# Edits to a minibinder against flavodoxin

The target is flavodoxin from Ligilactobacillus acidipiscis.

Target sequence: MIAVRYCSKSGNTKKVAKLLGEKLGVEALSVEEPLTGQIDKLYLGGAVHGKMYPELKKFAQELDPSQIGKVFMFGTSGGVFSIKKELMSALKESGVRIGKDAMFLHGFAPKIKSDLNDNQLAEVDKFIEATK

Starting binder sequence: SFADLSPEDKKKITKLRKKELKKHVKIIAKEAGDDDDEDDIDEDLNDFFNQEPDISNEELRAFFASMVSMVPSPKLRKKLLKDFDKFIKYIERL

Backbone model:
Amino acid sequence: MIAVRYCSKSGNTKKVAKLLGEKLGVEALSVEEPLTGQIDKLYLGGAVHGKMYPELKKFAQELDPSQIGKVFMFGTSGGVFSIKKELMSALKESGVRIGKDAMFLHGFAPKIKSDLNDNQLAEVDKFIEATK
Amino acid sequence: SFADLSPEDKKKITKLRKKELKKHVKIIAKEAGDDDDEDDIDEDLNDFFNQEPDISNEELRAFFASMVSMVPSPKLRKKLLKDFDKFIKYIERL
């Protein structure tokens, strides 16, 4: 079973998560929604234009490695920084397997853009293909 | 303009853009209390420019200004923007 979970303040990560869910055939849900059943692949994402949101940290730290086969990280940024380091650290605390493939999209600043460009849409497709 | 450059010149200018941004991003991260290592910054810069390969100097400047807004010191914000504007003028002459 595939699950998609996100934690988002500005809505950019939610938009990417919804697109992932649509392409994977599952509903993307907030980290506030519990995981049920055995999850082969969890796609987990957050925004990076600030510290990692406490709800995302708690969710990642409390994942059950007997329930989760592998976690693939994703995120959005209005700057250069990605959430990768903070999210990986939180995931290591729960002991889940972290997939080598991750997707971090940039340039979601108010003066630059609010939607995915063609290169970023291709990144989403490449991420899905690599994580099949 | 950047978009009109040859592929070789685009590659050269992109390398200069990454180097300059890395210098400023390290300062901005320190001011925001983030302890990023240089390899993590390089990876993020590579991802950024792979996703925005034809970003104009005007757009790049606007992106940089958005990042600088996180810096609490008005004097440091002004210095960072002034230094970045000098860099933009420099690469426009290459």

All structures and outcomes here are computed rather than measured, so real binding may differ.

1. Changing binder glutamine 51 to phenylalanine, in helix 2, makes predicted binding far weaker. Gln51 hydrogen-bonds to the target's Gln120 and to the backbone of its Phe104 and His106. The variant yields no reliable bound structure to inspect, but a phenyl ring cannot form those bonds and may also be too bulky. Gln51 stays.

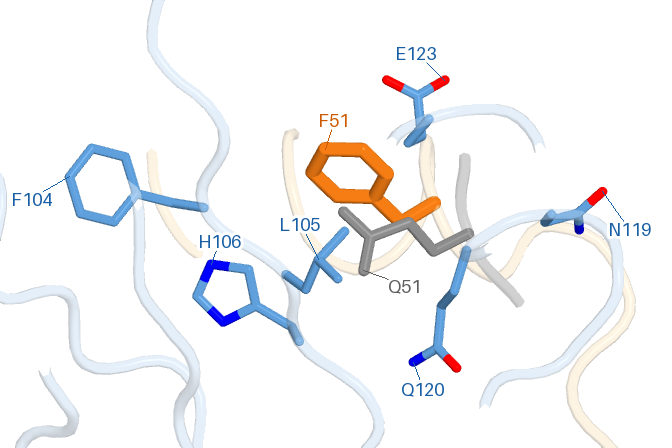
Glutamine 51 to phenylalanine, with the old side chain gray, the new one orange, and target residues including Phe104, His106 and Gln120 blue. Throughout, dashed lines are the polar contacts of just the one model drawn; the text goes by what most predictions agree on, which may be fewer bonds.

2. With phenylalanine 63 to valine, in helix 3, the binder ranks better. The ring lies against target Gly79, Val80, Gly107 and Ile112, whereas valine touches just the glycines. Binder Phe48 now reaches target Gly107, and binder Met70 reaches target Gly50, so the smaller residue may let the surfaces settle closer. Val63 is carried forward.

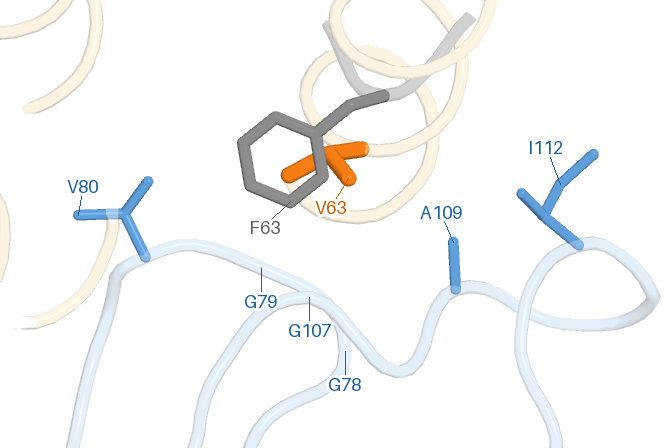
Phenylalanine 63 to valine, beside target Gly79, Val80, Gly107 and Ile112.

3. Leucine 45 to glutamate, in the binder's helix 2, reduces predicted binding. Leucine rests on target Val80, which glutamate only grazes, and binder Asp44 loses its contact with target Phe81 and a hydrogen bond to target Ser82. A negative charge beside both a hydrophobic patch and Asp44 is the likely problem. Leu45 is retained.

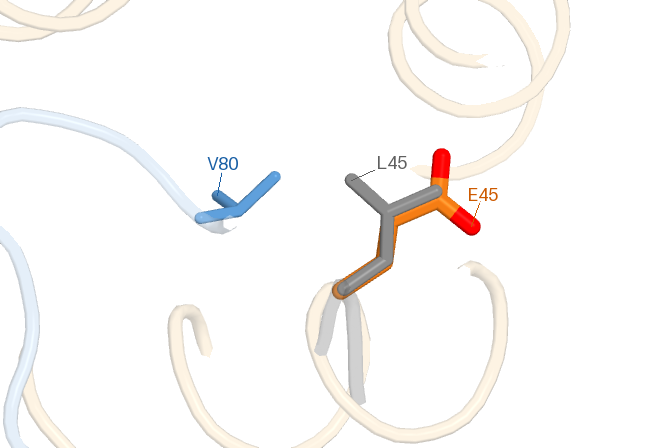
Leucine 45 to glutamate, next to target Val80.

4. The modelled interaction gets weaker on changing methionine 67 to isoleucine in helix 3. Methionine spans target Gly79, Val80 and Phe81. The shorter, branched isoleucine misses Phe81, and binder Met70 loses that ring too, suggesting that reach matters here. The edit is dropped.

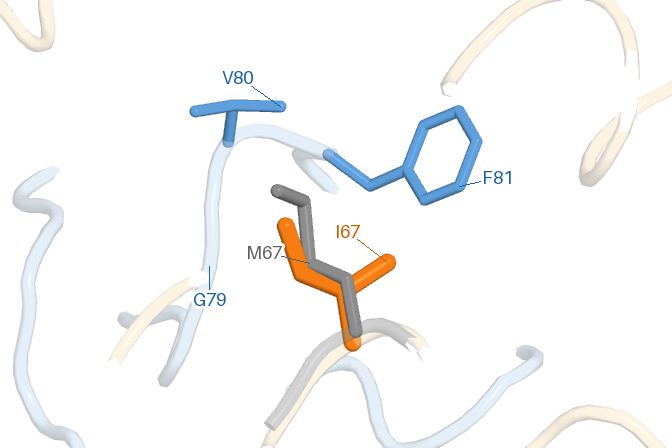
Methionine 67 to isoleucine, with target Gly79, Val80 and Phe81.

5. Valine 63 to lysine ranks far worse than the best design so far. Valine sits against target Gly79 and Gly107, while the lysine variant cannot be placed on the target with confidence. Presumably this close approach to the glycines offers no partner for a long, charged side chain. Val63 remains.

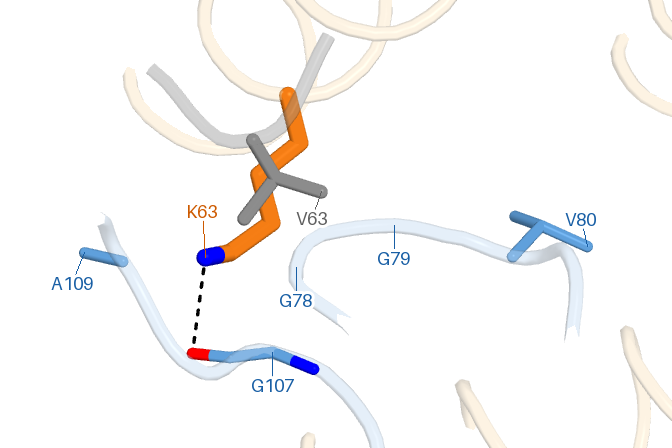
Valine 63 to lysine, near target Gly79, Val80 and Gly107.

6. Asparagine 50 to arginine, in helix 2, is predicted to boost binding. Asparagine hardly reaches target Asn119, but arginine forms a salt bridge with Glu123 on a target helix. Its length and positive charge appear to put a nearly idle position to work, and Arg50 is kept.

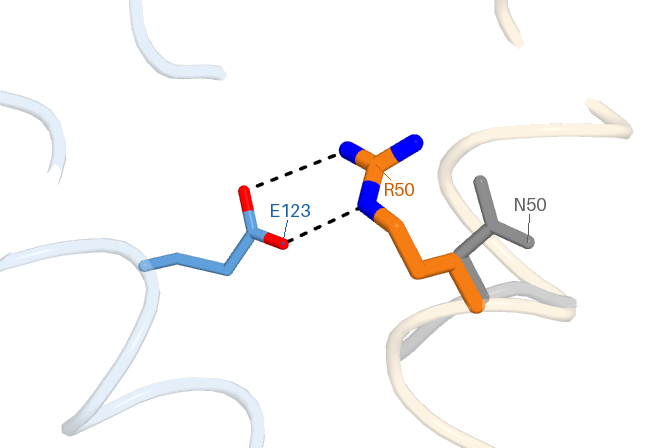
Asparagine 50 to arginine, with target Glu123.

7. Predicted binding is much stronger with valine 25 to methionine, in helix 1. Both residues contact target Val80 and Phe81. Elsewhere, binder Phe48 and Met70 lose target Gly107 and His49 respectively, and binder Asp34 comes near the like-charged target Glu86. These shifts don't explain so large a gain, though flexible methionine may fill the space over the hydrophobic pair better. Met25 joins the design.

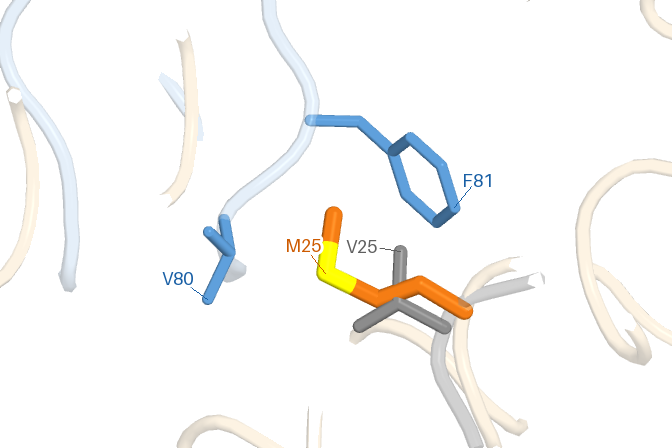
Valine 25 to methionine, against target Val80 and Phe81.

8. Aspartate 44 to threonine, in helix 2, greatly reduces predicted binding. Aspartate hydrogen-bonds to the backbone and side chain of target Ser82 while nestling among target Val80, Phe81 and His106. Threonine keeps only the Val80 contact, probably because its hydroxyl cannot reach the serine. Asp44 stays.

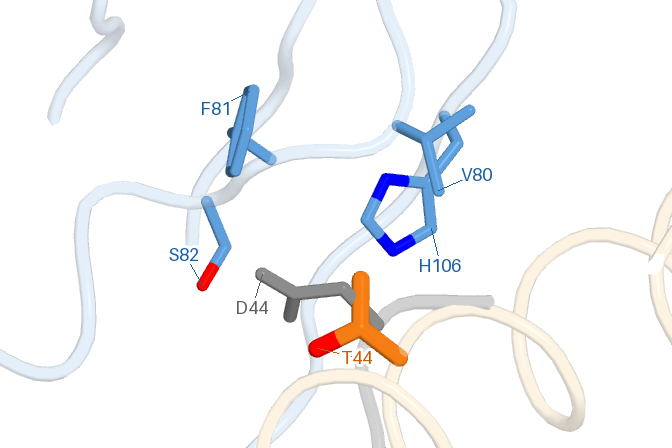
Aspartate 44 to threonine, among target Val80, Phe81, Ser82 and His106.

9. The variant with glutamate 43 to leucine, also in helix 2, ranks worse. Glutamate forms a salt bridge with target Lys84, which leucine merely brushes. Losing the charge pair with little packing in return is the likely cost, and Glu43 is retained.

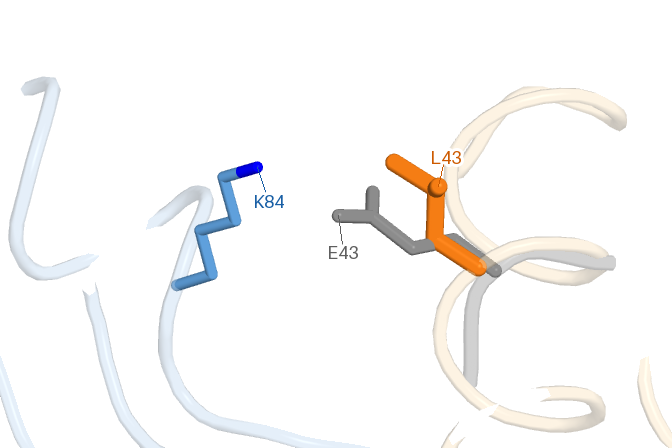
Glutamate 43 to leucine, beside target Lys84.

10. Glutamine 51 to isoleucine is predicted to diminish binding. Isoleucine still touches target Glu123 and bonds to target Asn119 through its own backbone, but the hydrogen bonds to target Phe104, His106, Asn117 and Gln120 disappear. New ones, from binder Asp47 to target His106 and from binder Glu52 to target Asn119, may soften the loss. The edit is not kept.

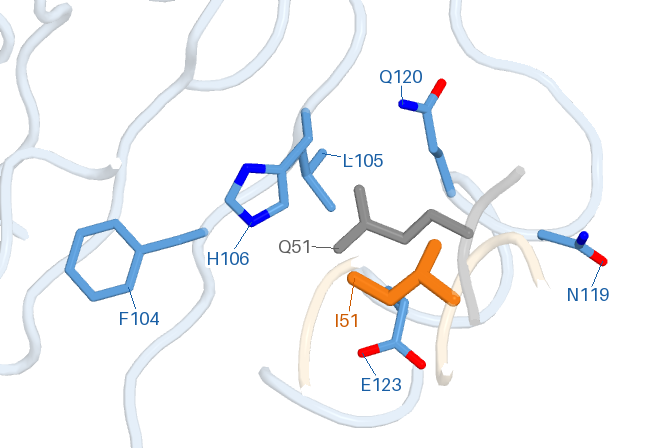
Glutamine 51 to isoleucine, with target Phe104, His106, Asn119, Gln120 and Glu123.

11. With aspartate 44 to glutamine, predicted binding is essentially unchanged. Glutamine gives up target His106 but preserves the contacts with target Val80 and Phe81 and the hydrogen bonding to target Ser82. Set beside the threonine variant, this suggests that bonding to the serine matters more than negative charge. The best design so far keeps Asp44.

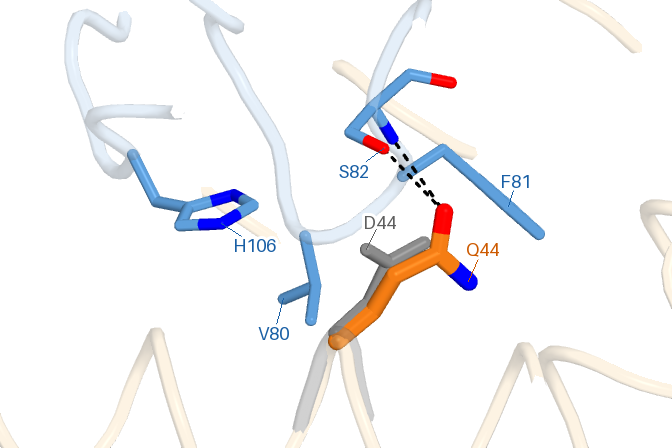
Aspartate 44 to glutamine, among target Val80, Phe81, Ser82 and His106.

12. Changing glutamine 51 to asparagine makes the modelled interaction much weaker. The shorter amide still hydrogen-bonds to target His106 and Gln120, but the bonds to target Phe104, Asn117 and Asn119 go. Binder Asp44 and Val63 also lose target His106 and Gly107 respectively. Glutamine's length seems important, although the contacts don't clearly explain why asparagine fares worse than isoleucine. Gln51 remains.

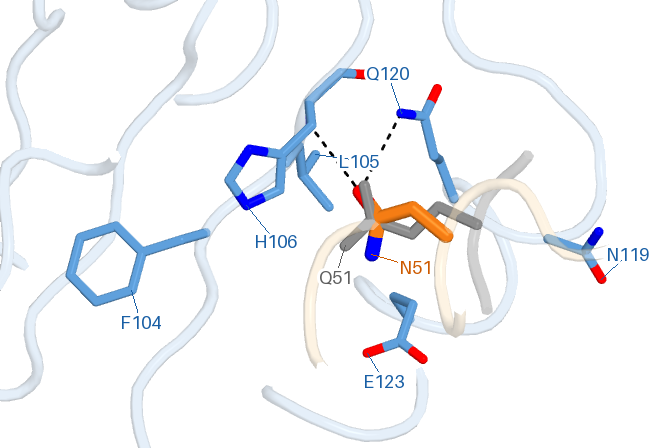
Glutamine 51 to asparagine, near target Phe104, Leu105, His106 and Gln120.

13. Aspartate 47 to asparagine, in helix 2, ranks about the same as the best design so far. Either side chain makes only glancing contact with target His106, so the charge here probably contributes little. Asp47 is left in place.

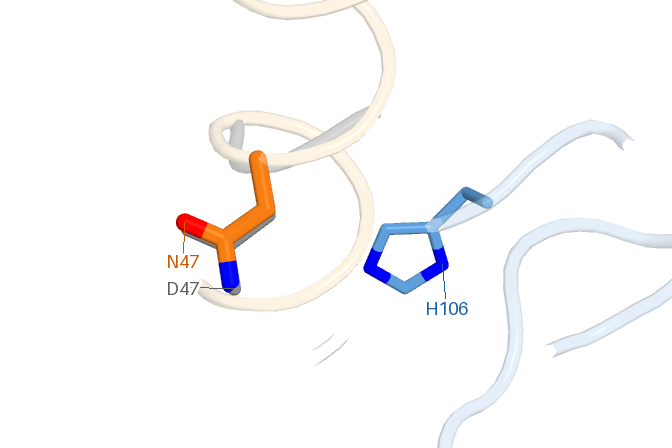
Aspartate 47 to asparagine, next to target His106.

14. Predicted binding is improved by aspartate 34 to leucine, in the loop after helix 1. Aspartate has a salt bridge with target Lys51 but also lies near the negative target Glu86. Leucine instead settles against target Gly50 and Phe81, and binder Asp37 gains a salt bridge with target Lys85. Added packing, relieved repulsion and the new charge pair may all contribute. Leu34 is carried forward.

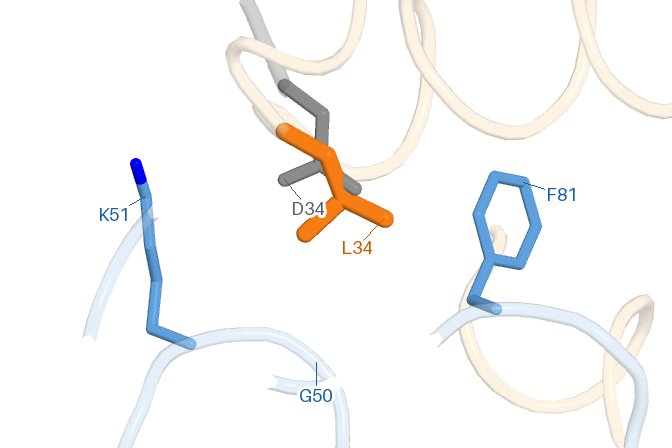
Aspartate 34 to leucine, with target Gly50, Lys51 and Phe81.

15. Leucine 45 to glutamine leaves predicted binding about level. Contact with target Val80 mostly disappears at this position, but binder Leu21 now touches that valine, and binder Asp44 gains packing against target Ser82. Since a neutral polar residue is tolerated, glutamate's earlier penalty plausibly comes from its charge, though the surrounding design has changed since. Leu45 stays.

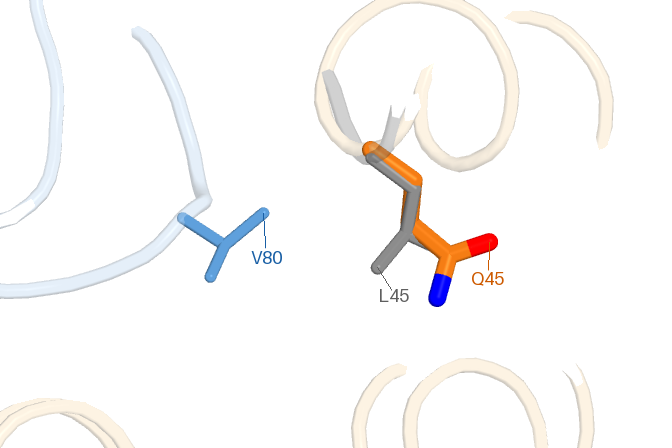
Leucine 45 to glutamine, beside target Val80.

16. Glycine 33 to serine, in the loop after helix 1, makes no clear difference to the ranking. Glycine scarcely meets target Lys51, whereas serine hydrogen-bonds to it through its own backbone, and binder Met70 picks up target Val48. A bond from a loop may gain little over bonding to water. Gly33 is retained.

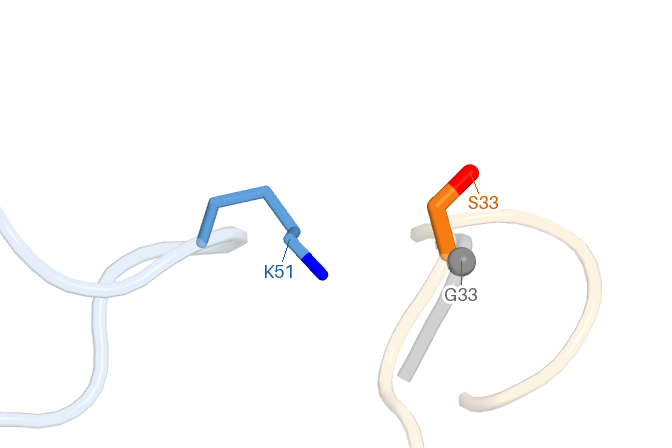
Glycine 33 to serine, with target Lys51.

17. Aspartate 44 to lysine is predicted to diminish binding sharply. Lysine lies against target Val80, Phe81 and Ser82 but, like threonine, makes no hydrogen bonds to the serine, which is probably the main cost. Binder Asp36 gains target Phe81, while binder Leu34, Asp37 and Val63 lose target Gly50, Lys85 and Gly107 respectively. Asp44 is kept.

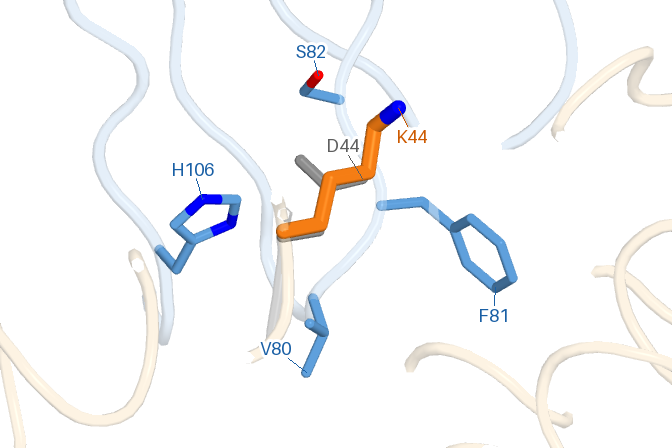
Aspartate 44 to lysine, among target Val80, Phe81, Ser82 and His106.

The best design overall is variant 14, which combines valine 25 to methionine, aspartate 34 to leucine, asparagine 50 to arginine and phenylalanine 63 to valine. It ranks far better than the start, and its interface is predicted with confidence.

Final binder sequence: SFADLSPEDKKKITKLRKKELKKHMKIIAKEAGLDDDEDDIDEDLNDFFRQEPDISNEELRAVFASMVSMVPSPKLRKKLLKDFDKFIKYIERL

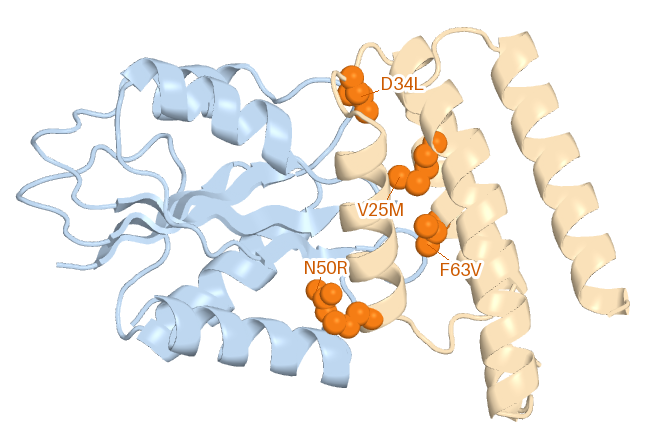
The final complex, with the target pale blue, the binder pale orange and the side chains that differ from the start as orange spheres.

Against this target, the predictions favor hydrophobic cover over the loop bearing Val80 and Phe81, with long, flexible methionines at binder positions 25 and 67 and leucine at 34. At position 63, facing target Gly79 and Gly107, compact valine is preferred to an aromatic ring and strongly preferred to lysine.

They also favor precise polar anchors. Binder position 44 needs a side chain that hydrogen-bonds to target Ser82, as aspartate and glutamine do. Position 51 does best with glutamine, which reaches the target's strand backbone at Phe104 and His106. Around these, complementary charges help, with binder Glu43 facing target Lys84 and binder Arg50 facing target Glu123.

Binder positions 33, 45 and 47 tolerate the neutral polar replacements tried. The changes to avoid, going by the predictions, are a negative charge at 45, a shorter branched residue at 67, loss of the acid at 43, threonine or lysine at 44, and a shorter or nonpolar side chain at 51.